# Replacements in a helical minibinder against a tetratricopeptide repeat protein

Target (a tetratricopeptide repeat protein, possibly a single domain of it): MLSTLLLLLSALSAPSCDYDHDAMMALDQNAFDQDMEGGWRTLHRAGCTEEAADLIRDYRRHHDNDAPILLFHEGQMRAQAGQTEKAIPLIEQTYRNDEDRGGWNFYVDGTIAFLEGDRKALKAARERLADVPEPEEFAPVDTLGNPVDMPWPPNLPMLDRLIDCFDSDYAEAYHGC

Starting minibinder, 73 residues: EKKLTLEERKAAMEEEYKEIKKQMDEYMESIMENFEKKVKSTGLSPEEEEKLLKKFKKALEFFMEDYLDQFFP

Co-folded model of the target and the binder:
């Protein structure tokens, strides 16, 4: 009786993980993946990480589209949901075989090392990422020509955060424990 | 000092992403404008100018897409 009432009260106050599946499938990839106010990110904001991972999987299958960024985001949602064994194979599929100018593969190494609980491998990946040279083309300025603080390499701050938060789960660590 | 909740940290990362994307868009525009001015001052033929602008635009787009995909997973 008391446990049933507490469950009912919780359900009345809980945010919904429901969404219009057909509407999500109809989005183009940029709207599905990069719109901070739409797509799978609405589920992530609501705390619905497993549902977000399932939605990305459905999107990839519906469009026959295994774009690396979709695989990576699905893997991140699996990892944030505590589904490490499912996350790693998805993230491993994102390794680049071609030119890797921003050190994506070192970022992937670090992410997997965190998920496997390997602090030494994570720190090693961070040091290799930090050594990736800044391209001469990368000289960010505003419209007045003043330097803008855009980090290089991109994901280096994330590996630092994973190191600093190593004793936390991925959801807490990724968002800065 | 109060520690942020997970939800607050998620929101902060989303706002950081939006700001960086805005800065990237402004940077791309500035680079293209400056390069176009330099090409116009070189004395190349119109056909040579068009080829050079296309090559540069493609290289810049490839670099910036690669950066965006890596920074904003």
């Amino acid at each position: 009786m008391l446990s049933t009432l507490l469950l009912l009260l919780s359900a009345l106050s809980a945010p919904s993980c429901d969404y219009d599946h057909d509407a999500m499938m109809a989005l183009d990839q940029n709207a599905f993946d990069q719109d901070m106010e739409g797509g799978w990110r609405t589920l992530h904001r609501a705390g619905c990480t497993e549902e977000a991972a399932d939605l990305i999987r459905d999107y990839r299958r519906h469009h026959d589209n295994d774009a690396p960024i979709l695989l990576f985001h699905e893997g991140q949602m699996r990892a944030q949901a505590g589904q490490t064994e499912k996350a790693i194979p998805l993230i491993e599929q994102t390794y680049r075989n071609d030119e890797d100018r921003g050190g994506w593969n070192f970022y992937v190494d670090g992410t997997i090392a965190f998920l496997e609980g390997d602090r030494k491998a994570l720190k090693a990946a961070r040091e290799r990422l930090a050594d990736v040279p800044e391209p001469e083309e990368f000289a960010p300025v505003d419209t007045l020509g003043n330097p803008v603080d855009m980090p290089w390499p991109p994901n280096l701050p994330m590996l630092d955060r994973l190191i600093d938060c190593f004793d936390s789960d991925y959801a807490e660590a990724y968002h800065g424990c | 000092e109060k520690k942020l909740t997970l939800e607050e940290r998620k929101a902060a990362m989303e706002e950081e992403y939006k700001e960086i994307k805005k800065q990237m868009d402004e940077y791309m525009e500035s680079i293209m404008e400056n390069f176009e001015k330099k090409v116009k001052s070189t004395g190349l033929s119109p056909e040579e100018e068009e080829k050079l602008l296309k090559k540069f635009k493609k290289a810049l787009e490839f670099f910036m897409e690669d950066y965006l995909d890596q920074f904003f997973p």

The site comprised helical and loop segments of the target. The binder's first helix ran from target Glu172 and His175, past His44, Arg45 and Met36, to the loop carrying Pro140. Its second helix lay against a largely nonpolar surface formed by target Trp104, Phe138, Met150, Pro151, Trp152 and Pro154, with Arg96 nearby.

All structures and binding effects described here were computed, not measured. Each mutant was built from the running best, initially the starting design, and compared with it. Replacements refer to binder positions.

## F63L and Q70R

Binder Phe63 rested on target Phe138 and Trp152, and Gln70 on target Trp104 and Pro154. The pair of replacements was predicted to be tolerated, and the starting design was retained. Leu63 kept both aromatic partners and added target Pro154, while Arg70 exchanged its contacts for target Pro157. An aliphatic side chain apparently could cover this patch in place of a ring.

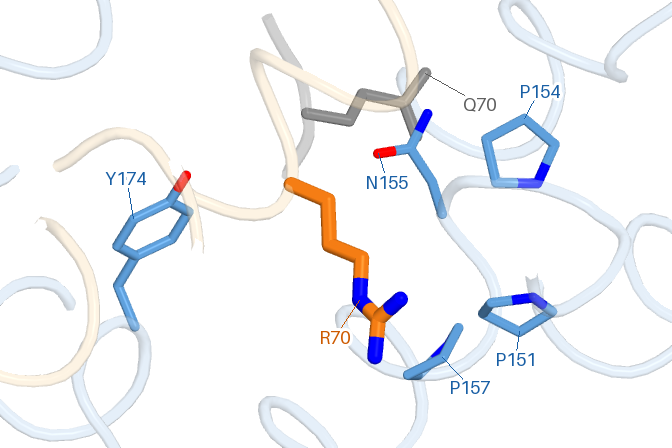
Q70R near target Pro154, Asn155 and Pro157, with the old binder laid onto the new pose; the old side chain is gray, the new one orange and the target residues blue. Only one of the repeated predictions is pictured each time, with dashes for its possible hydrogen bonds; a bond that most other predictions lack is treated as absent in the text.

## K10R and Q70P

Binder Lys10 lay against target His44 and His175 and hydrogen-bonded to the His44 backbone; Gln70 touched target Trp104 and Pro154. The modelled interface neither improved nor deteriorated, so the running best stood. Arg10 stayed against both histidines but hydrogen-bonded to target Gln80 instead, plausibly an even exchange. Pro70 kept only Trp104. Proline usually strains a helix, but may have cost little so near the end of this one.

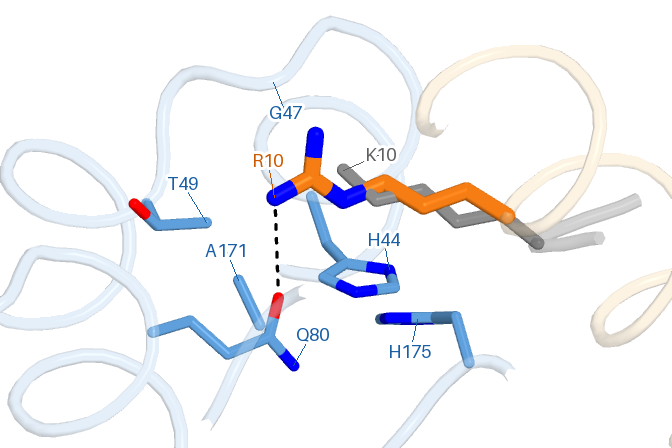
K10R beside target His44, Gln80 and His175.

## K10H and Y17L

Binder Lys10 contacted target His44 and His175, while Tyr17 hydrogen-bonded to target Gln34 and leaned on Met36. This mutant was computed to be unfavorable and was set aside. It could not be placed reliably on the target. Leucine lacks the hydroxyl of tyrosine and histidine lacks the reach of lysine, but neither effect was isolated.

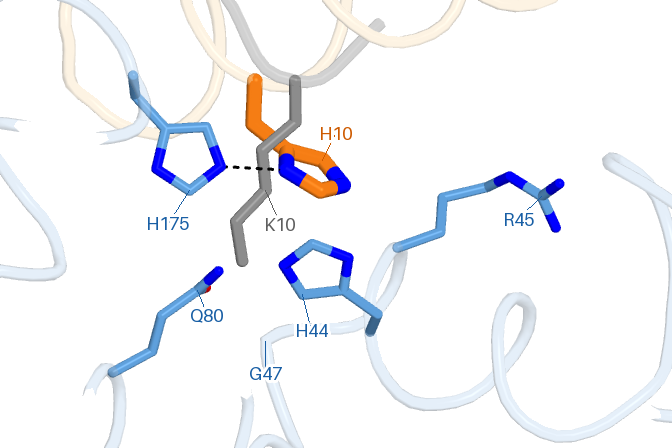
K10H with target His44, Arg45 and His175.

## L6S and F62K

Binder Leu6 sat against target His175, and Phe62 had no persistent partner on the target. The replacements were predicted to be damaging and were dropped. No dependable binding geometry emerged. Serine offers little nonpolar surface to a histidine ring, and lysine at 62 might have disturbed the binder's own packing.

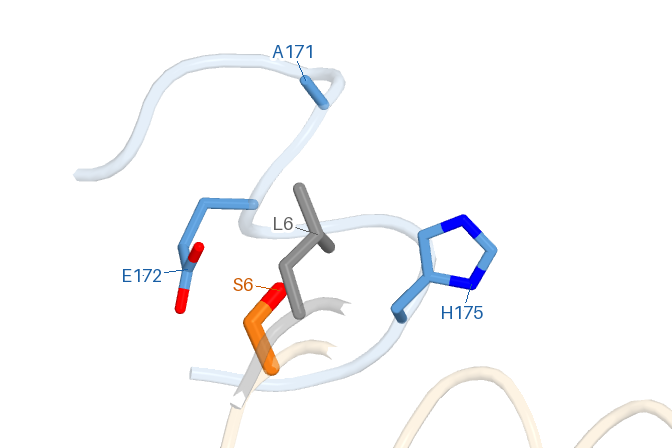
L6S near target Ala171, Glu172 and His175.

## R9E and F72W

Binder Arg9 formed a salt bridge with target Glu172, hydrogen-bonded to the His175 backbone and touched His175 and Cys177. Phe72 only grazed target Gln34, Arg41 and His73. The modelled interface deteriorated sharply, and the mutant, whose position on the target was uncertain, was discarded. Glu9 would face a like charge in Glu172, and Trp72 might have been too bulky.

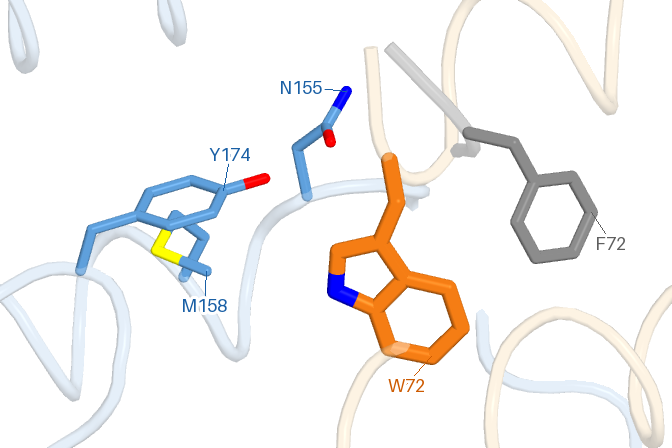
F72W with target Asn155, Met158 and Tyr174.

## K10Y and F71W

Binder Lys10 lay by target His44 and His175, and Phe71 rested on target Pro151 and Pro154. The mutant was predicted to destabilize the complex and was not kept. Its placement was too uncertain to assign contacts. Both replacements added aromatic bulk at existing contacts, so crowding was a possible cause.

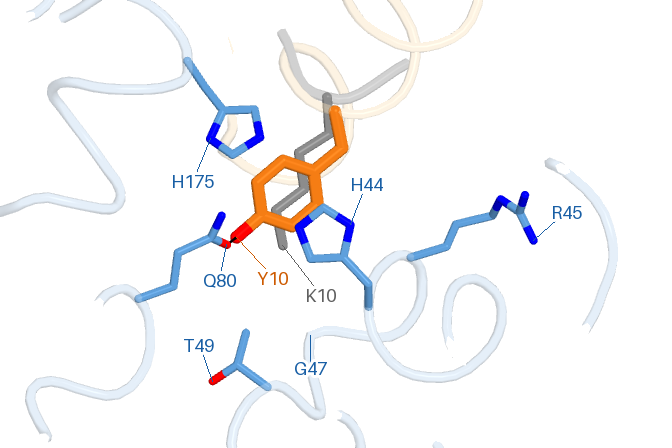
K10Y beside target His44, Gln80 and His175.

## L6E and R9M

Binder Leu6 and Arg9 both touched target His175, and Arg9 also paired with target Glu172. The combination was computed to be strongly unfavorable, leaving the starting design in place. Again no reliable arrangement was found. Methionine cannot form a salt bridge, and Glu6 would bring negative charge near Glu172. Together with R9E, this suggested a preference for positive charge here, although Arg9 was never replaced alone.

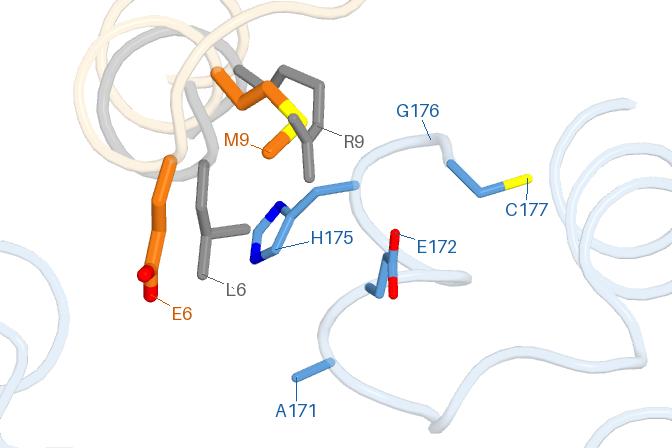
R9M and L6E near target Glu172, His175 and Cys177.

## Y67I and F72A

Binder Tyr67 contacted target Phe138, Met150, Trp152 and Pro154 and hydrogen-bonded to the Pro151 backbone. Phe72 only brushed the target around Gln34 and Arg41. The mutant was predicted to be highly advantageous and became the running best.

Ile67 kept just Trp152 and Pro154, and Ala72 made only glancing contacts. The binder shifted, bringing its Tyr27 against target Val148 and Met150, although its Arg9 lost the bond to the His175 backbone and its Glu14 approached the like-charged target Glu37. Removing bulk may have let the helices settle better, but the two contributions could not be separated.

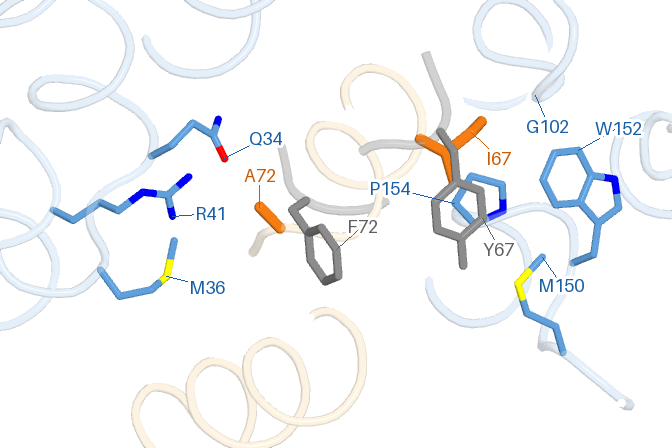
Y67I and F72A with target Met36, Arg41, Trp152 and Pro154.

## I67Y and D69Y

Binder Ile67 rested on target Trp152 and Pro154, while Asp69 scarcely reached target Gln34 and Ile69. These replacements were predicted to destabilize the complex severely and were not adopted. Tyr67 recovered its original contacts, and Tyr69 pressed against Gln34 and Ile69. The binder moved, however: its Tyr27 left target Val148 and Met150 for Ala139, and its Ser30 lost a hydrogen bond to the target Val141 backbone. The local gains seemed to come at the expense of the first helix.

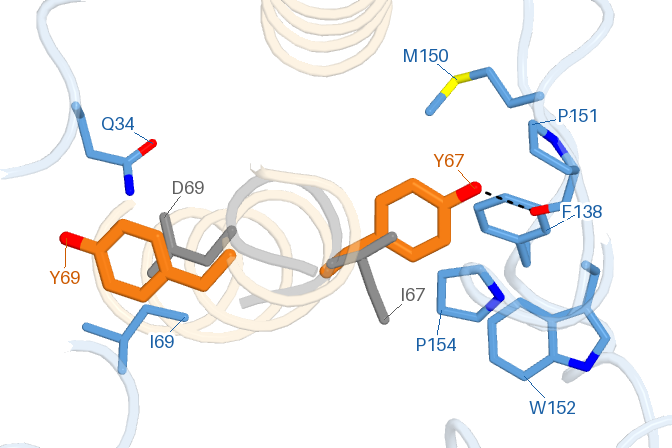
I67Y and D69Y with target Gln34, Ile69, Pro151 and Trp152.

## I67Y and F71I

Binder Ile67 touched target Trp152 and Pro154, and Phe71 touched target Pro151 and Pro154. The modelled interface improved, and this mutant became the running best, with Ala72 carried along.

Tyr67 kept both partners and hydrogen-bonded to the Pro151 backbone. Ile71 contacted only Pro154, and the backbone of binder Gln70 gained a hydrogen bond to target Asn155. A smaller residue at 71 may have let the helix end approach more closely. Tyrosine at 67 was evidently acceptable, which cast suspicion on D69Y in the preceding mutant.

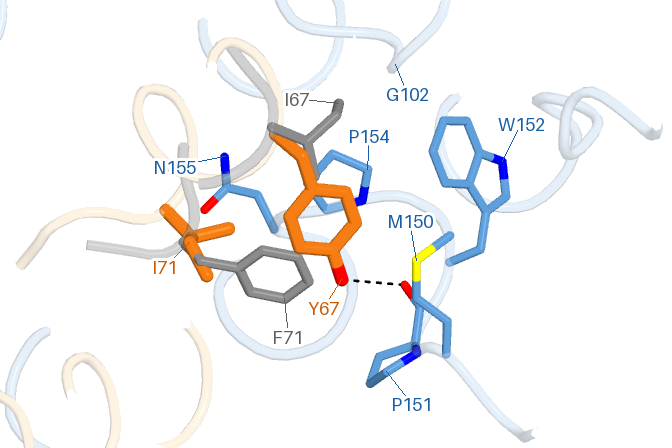
I67Y and F71I against target Pro151, Trp152, Pro154 and Asn155.

## K10M and D69Y

Binder Lys10 touched target His44 and His175 and bonded to the His44 backbone; Asp69 now lay against target Ile69. The pair was predicted to be very damaging and was rejected. Met10 kept the histidine contacts without the hydrogen bond, and Tyr69 reached target Gln29, Gln34 and Ile69. Despite some gains nearby, binder Tyr27, Ile31 and Phe56 lost interactions with target Asp149, Pro140 and Phe138, respectively. Tyr69, shared by two poor mutants, plausibly acted as a wedge.

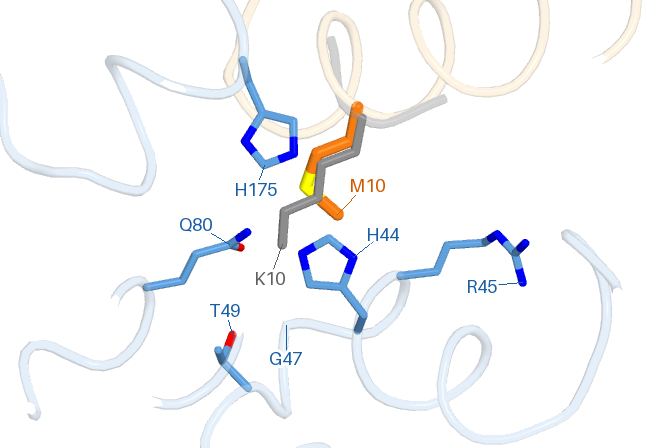
K10M beside target His44, Gln80 and His175.

## E15R and Q70R

Binder Glu15 sat near the like-charged target Glu37. Gln70 touched target Trp104 and Pro154, and its backbone bonded to Asn155. The mutant was computed to be neutral, and the running best was unchanged. Arg15 removed the charge conflict but found no lasting partner. Arg70 added hydrogen bonds to target Asn155 and the backbones of Gly102 and Pro154, yet lay close to target Arg96. That repulsion, with lost contacts at binder Glu14 and Asp69, may have cancelled the gains.

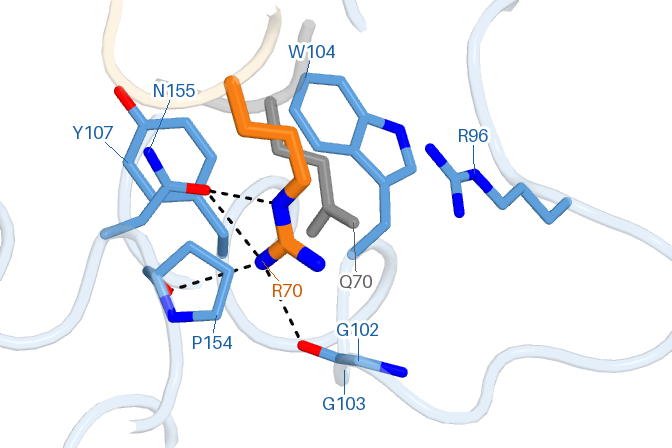
Q70R among target Arg96, Gly102, Trp104 and Asn155.

## Y27W and D66N

Binder Tyr27 nestled against target Pro140, Val148 and Met150 and hydrogen-bonded to the Asp149 backbone. Asp66 formed a salt bridge with target Arg96. The modelled interface deteriorated greatly, and neither replacement was kept. Trp27 touched Ala139, Pro140, Val141 and Met150 but lost Val148 and the backbone bond. Asn66 held Arg96 through a hydrogen bond alone, and binder Tyr17, Asp69 and Ile71 also lost contacts. Either the missing hydroxyl or the missing charge could have been responsible.

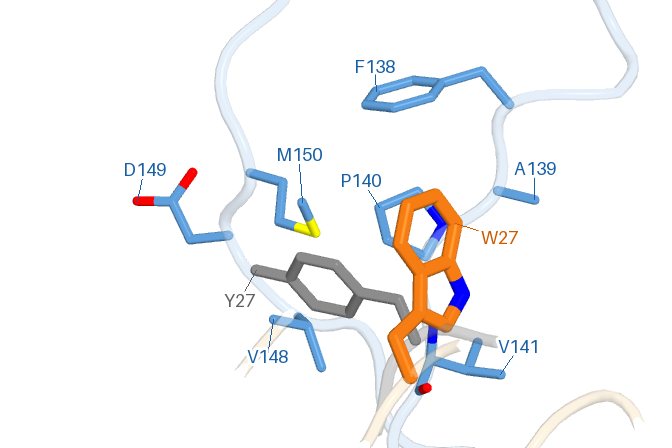
Y27W with target Pro140, Val148, Asp149 and Met150.

## E7D and K10S

Binder Glu7 only skimmed target Arg45, whereas Lys10 contacted target His44 and His175 and bonded to the His44 backbone. Both replacements together were predicted to be tolerated, without displacing the running best. Asp7 had no regular partner and Ser10 hardly reached the histidines, while binder Leu6 gained target Ala171 and binder Asp69 left target Ile69. The lysine's interactions thus appeared dispensable, making the lost hydrogen bond an unlikely explanation for the K10H, K10Y and K10M mutants.

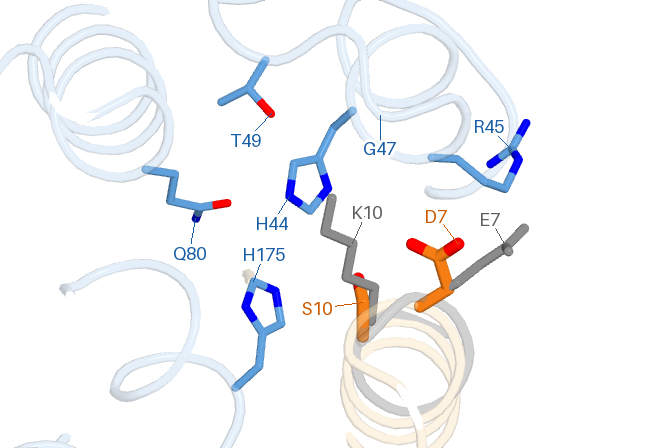
K10S and E7D near target His44, Arg45 and His175.

## Q70P and P73T

Binder Gln70 contacted target Trp104, Pro154 and Asn155. The terminal Pro73 rested on target Met36, with its backbone bonded to Arg41. This mutant was computed to be highly unfavorable and was abandoned. Pro70 touched Trp104 and Asn155 without the backbone hydrogen bond, and Thr73 bonded to Arg41 but traded Met36 for target Tyr174. The binder shifted, moving its Tyr27 from target Val148, Asp149 and Met150 toward Glu137 and Ala139. Q70P had been tolerated earlier, so either P73T was at fault or proline no longer suited the remodelled helix end.

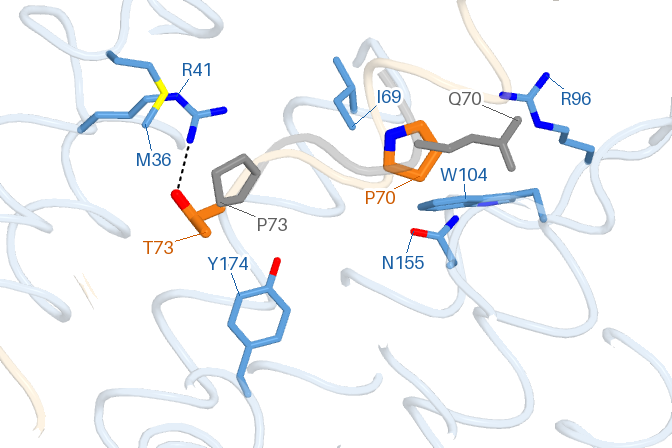
P73T and Q70P with target Met36, Arg41, Trp104 and Asn155.

## L6F and D66N

Binder Leu6 touched target His175, and Asp66 paired with target Arg96. The mutant was predicted to destabilize the complex substantially and was not carried forward. Phe6 spread over target Ala171, Glu172 and His175, but Asn66 made only faint contact with Arg96. Binder Tyr27 and Phe56 lost interactions with the target loops, and binder Lys18 neared the like-charged target Arg45. A second poor result with D66N pointed to the salt bridge, without proving its role.

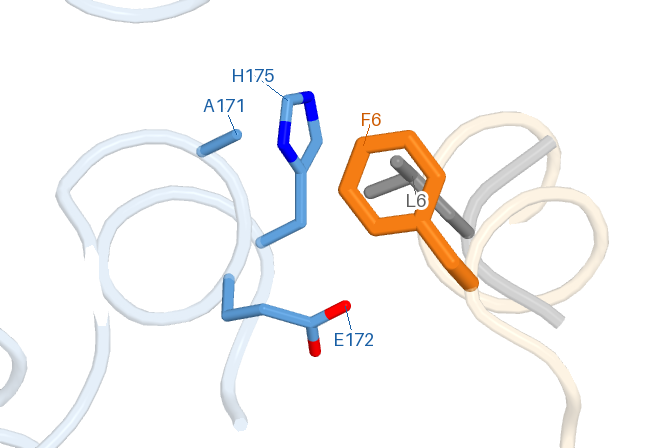
L6F beside target Ala171, Glu172 and His175.

## E7R and I71F

Binder Glu7 lay at the fringe of target Arg45, and Ile71 rested on target Pro154. The replacements were predicted to be severely damaging, so the running best was retained. Arg7 remained marginal, while Phe71 regained target Pro151. Binder Phe56 and Leu60 lost target Phe138, and Tyr27 lost its bond to the target Asp149 backbone. The ring at 71 may have propped the helix away from the target, though repulsion between Arg7 and Arg45 could not be excluded.

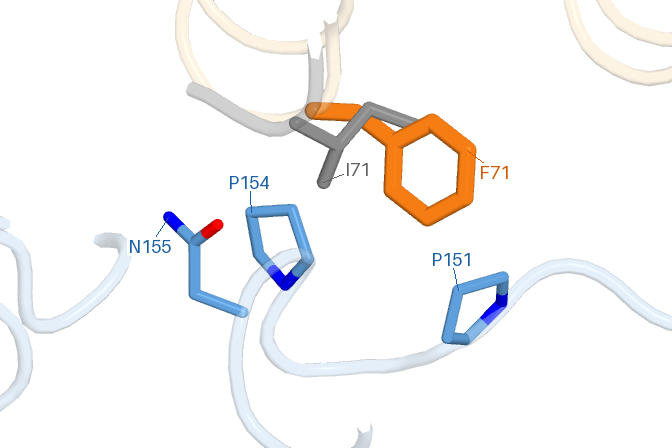
I71F against target Pro151, Pro154 and Asn155.

## E7A and E15R

Binder Glu7 was in slight contact with target Arg45, and Glu15 lay near target Glu37. The modelled interface was about as good as before, and the replacements were not retained. Neither Ala7 nor Arg15 engaged the target consistently, although binder Arg9 gained a hydrogen bond to the target Glu172 backbone. Both positions appeared peripheral.

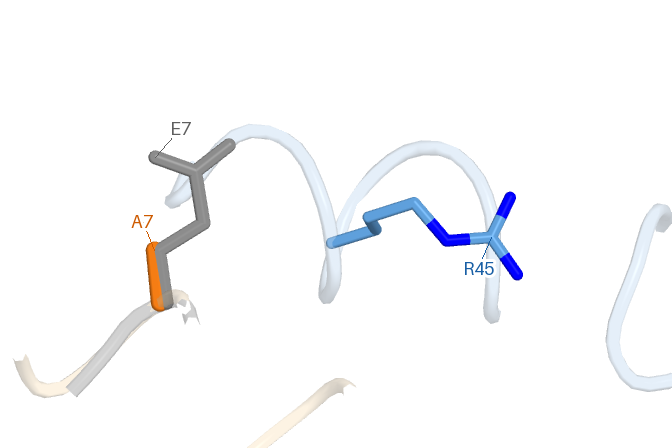
E7A near target Arg45.

## The final design and the target's preferences

The best design overall came from the I67Y and F71I mutant and differed from the start only by F71I and F72A. It was predicted to bind far better than the starting design, with a confidently modelled interface.

Final sequence: EKKLTLEERKAAMEEEYKEIKKQMDEYMESIMENFEKKVKSTGLSPEEEEKLLKKFKKALEFFMEDYLDQIAP

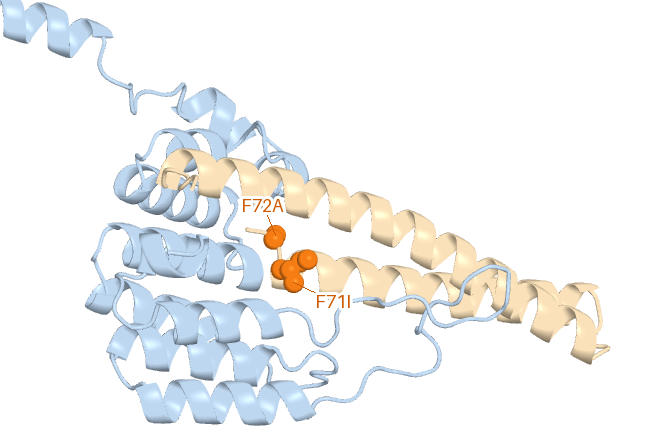
The final complex, with the target pale blue, the binder pale orange and the side chains that differ from the start as orange spheres.

Because replacements came in pairs, single-position preferences remained inferences. The predictions favored nonpolar coverage of the target loops from Phe138 to Pro154, supplied by binder Met24, Ile31, Phe56, Leu60, Phe63, Met64 and Tyr67, with leucine acceptable at 63 and isoleucine at 67 in earlier backgrounds. They also favored binder Tyr27 lying against target Val148 and Met150; every mutant that lost its bond to the Asp149 backbone fared much worse.

At the binder's C-terminal end, the computed preference was for modest side chains, Ile71 and Ala72, followed by Pro73 against target Met36. Complementary charges appeared valuable at binder Arg9, facing target Glu172, and binder Asp66, facing target Arg96. Binder Leu6 and Tyr17 were replaced only in poorer mutants, and the salt bridges from binder Glu14 and Lys18 to target Arg45 and Glu37 went untested. Positions 7, 10, 15 and 70 each accepted some variation.

The predictions argued against neutralizing position 9 or 66, placing rings at 10, or putting large aromatics at 69, 71 and 72. Extra local contacts brought no predicted benefit when the binder's hold on the target loops loosened in exchange.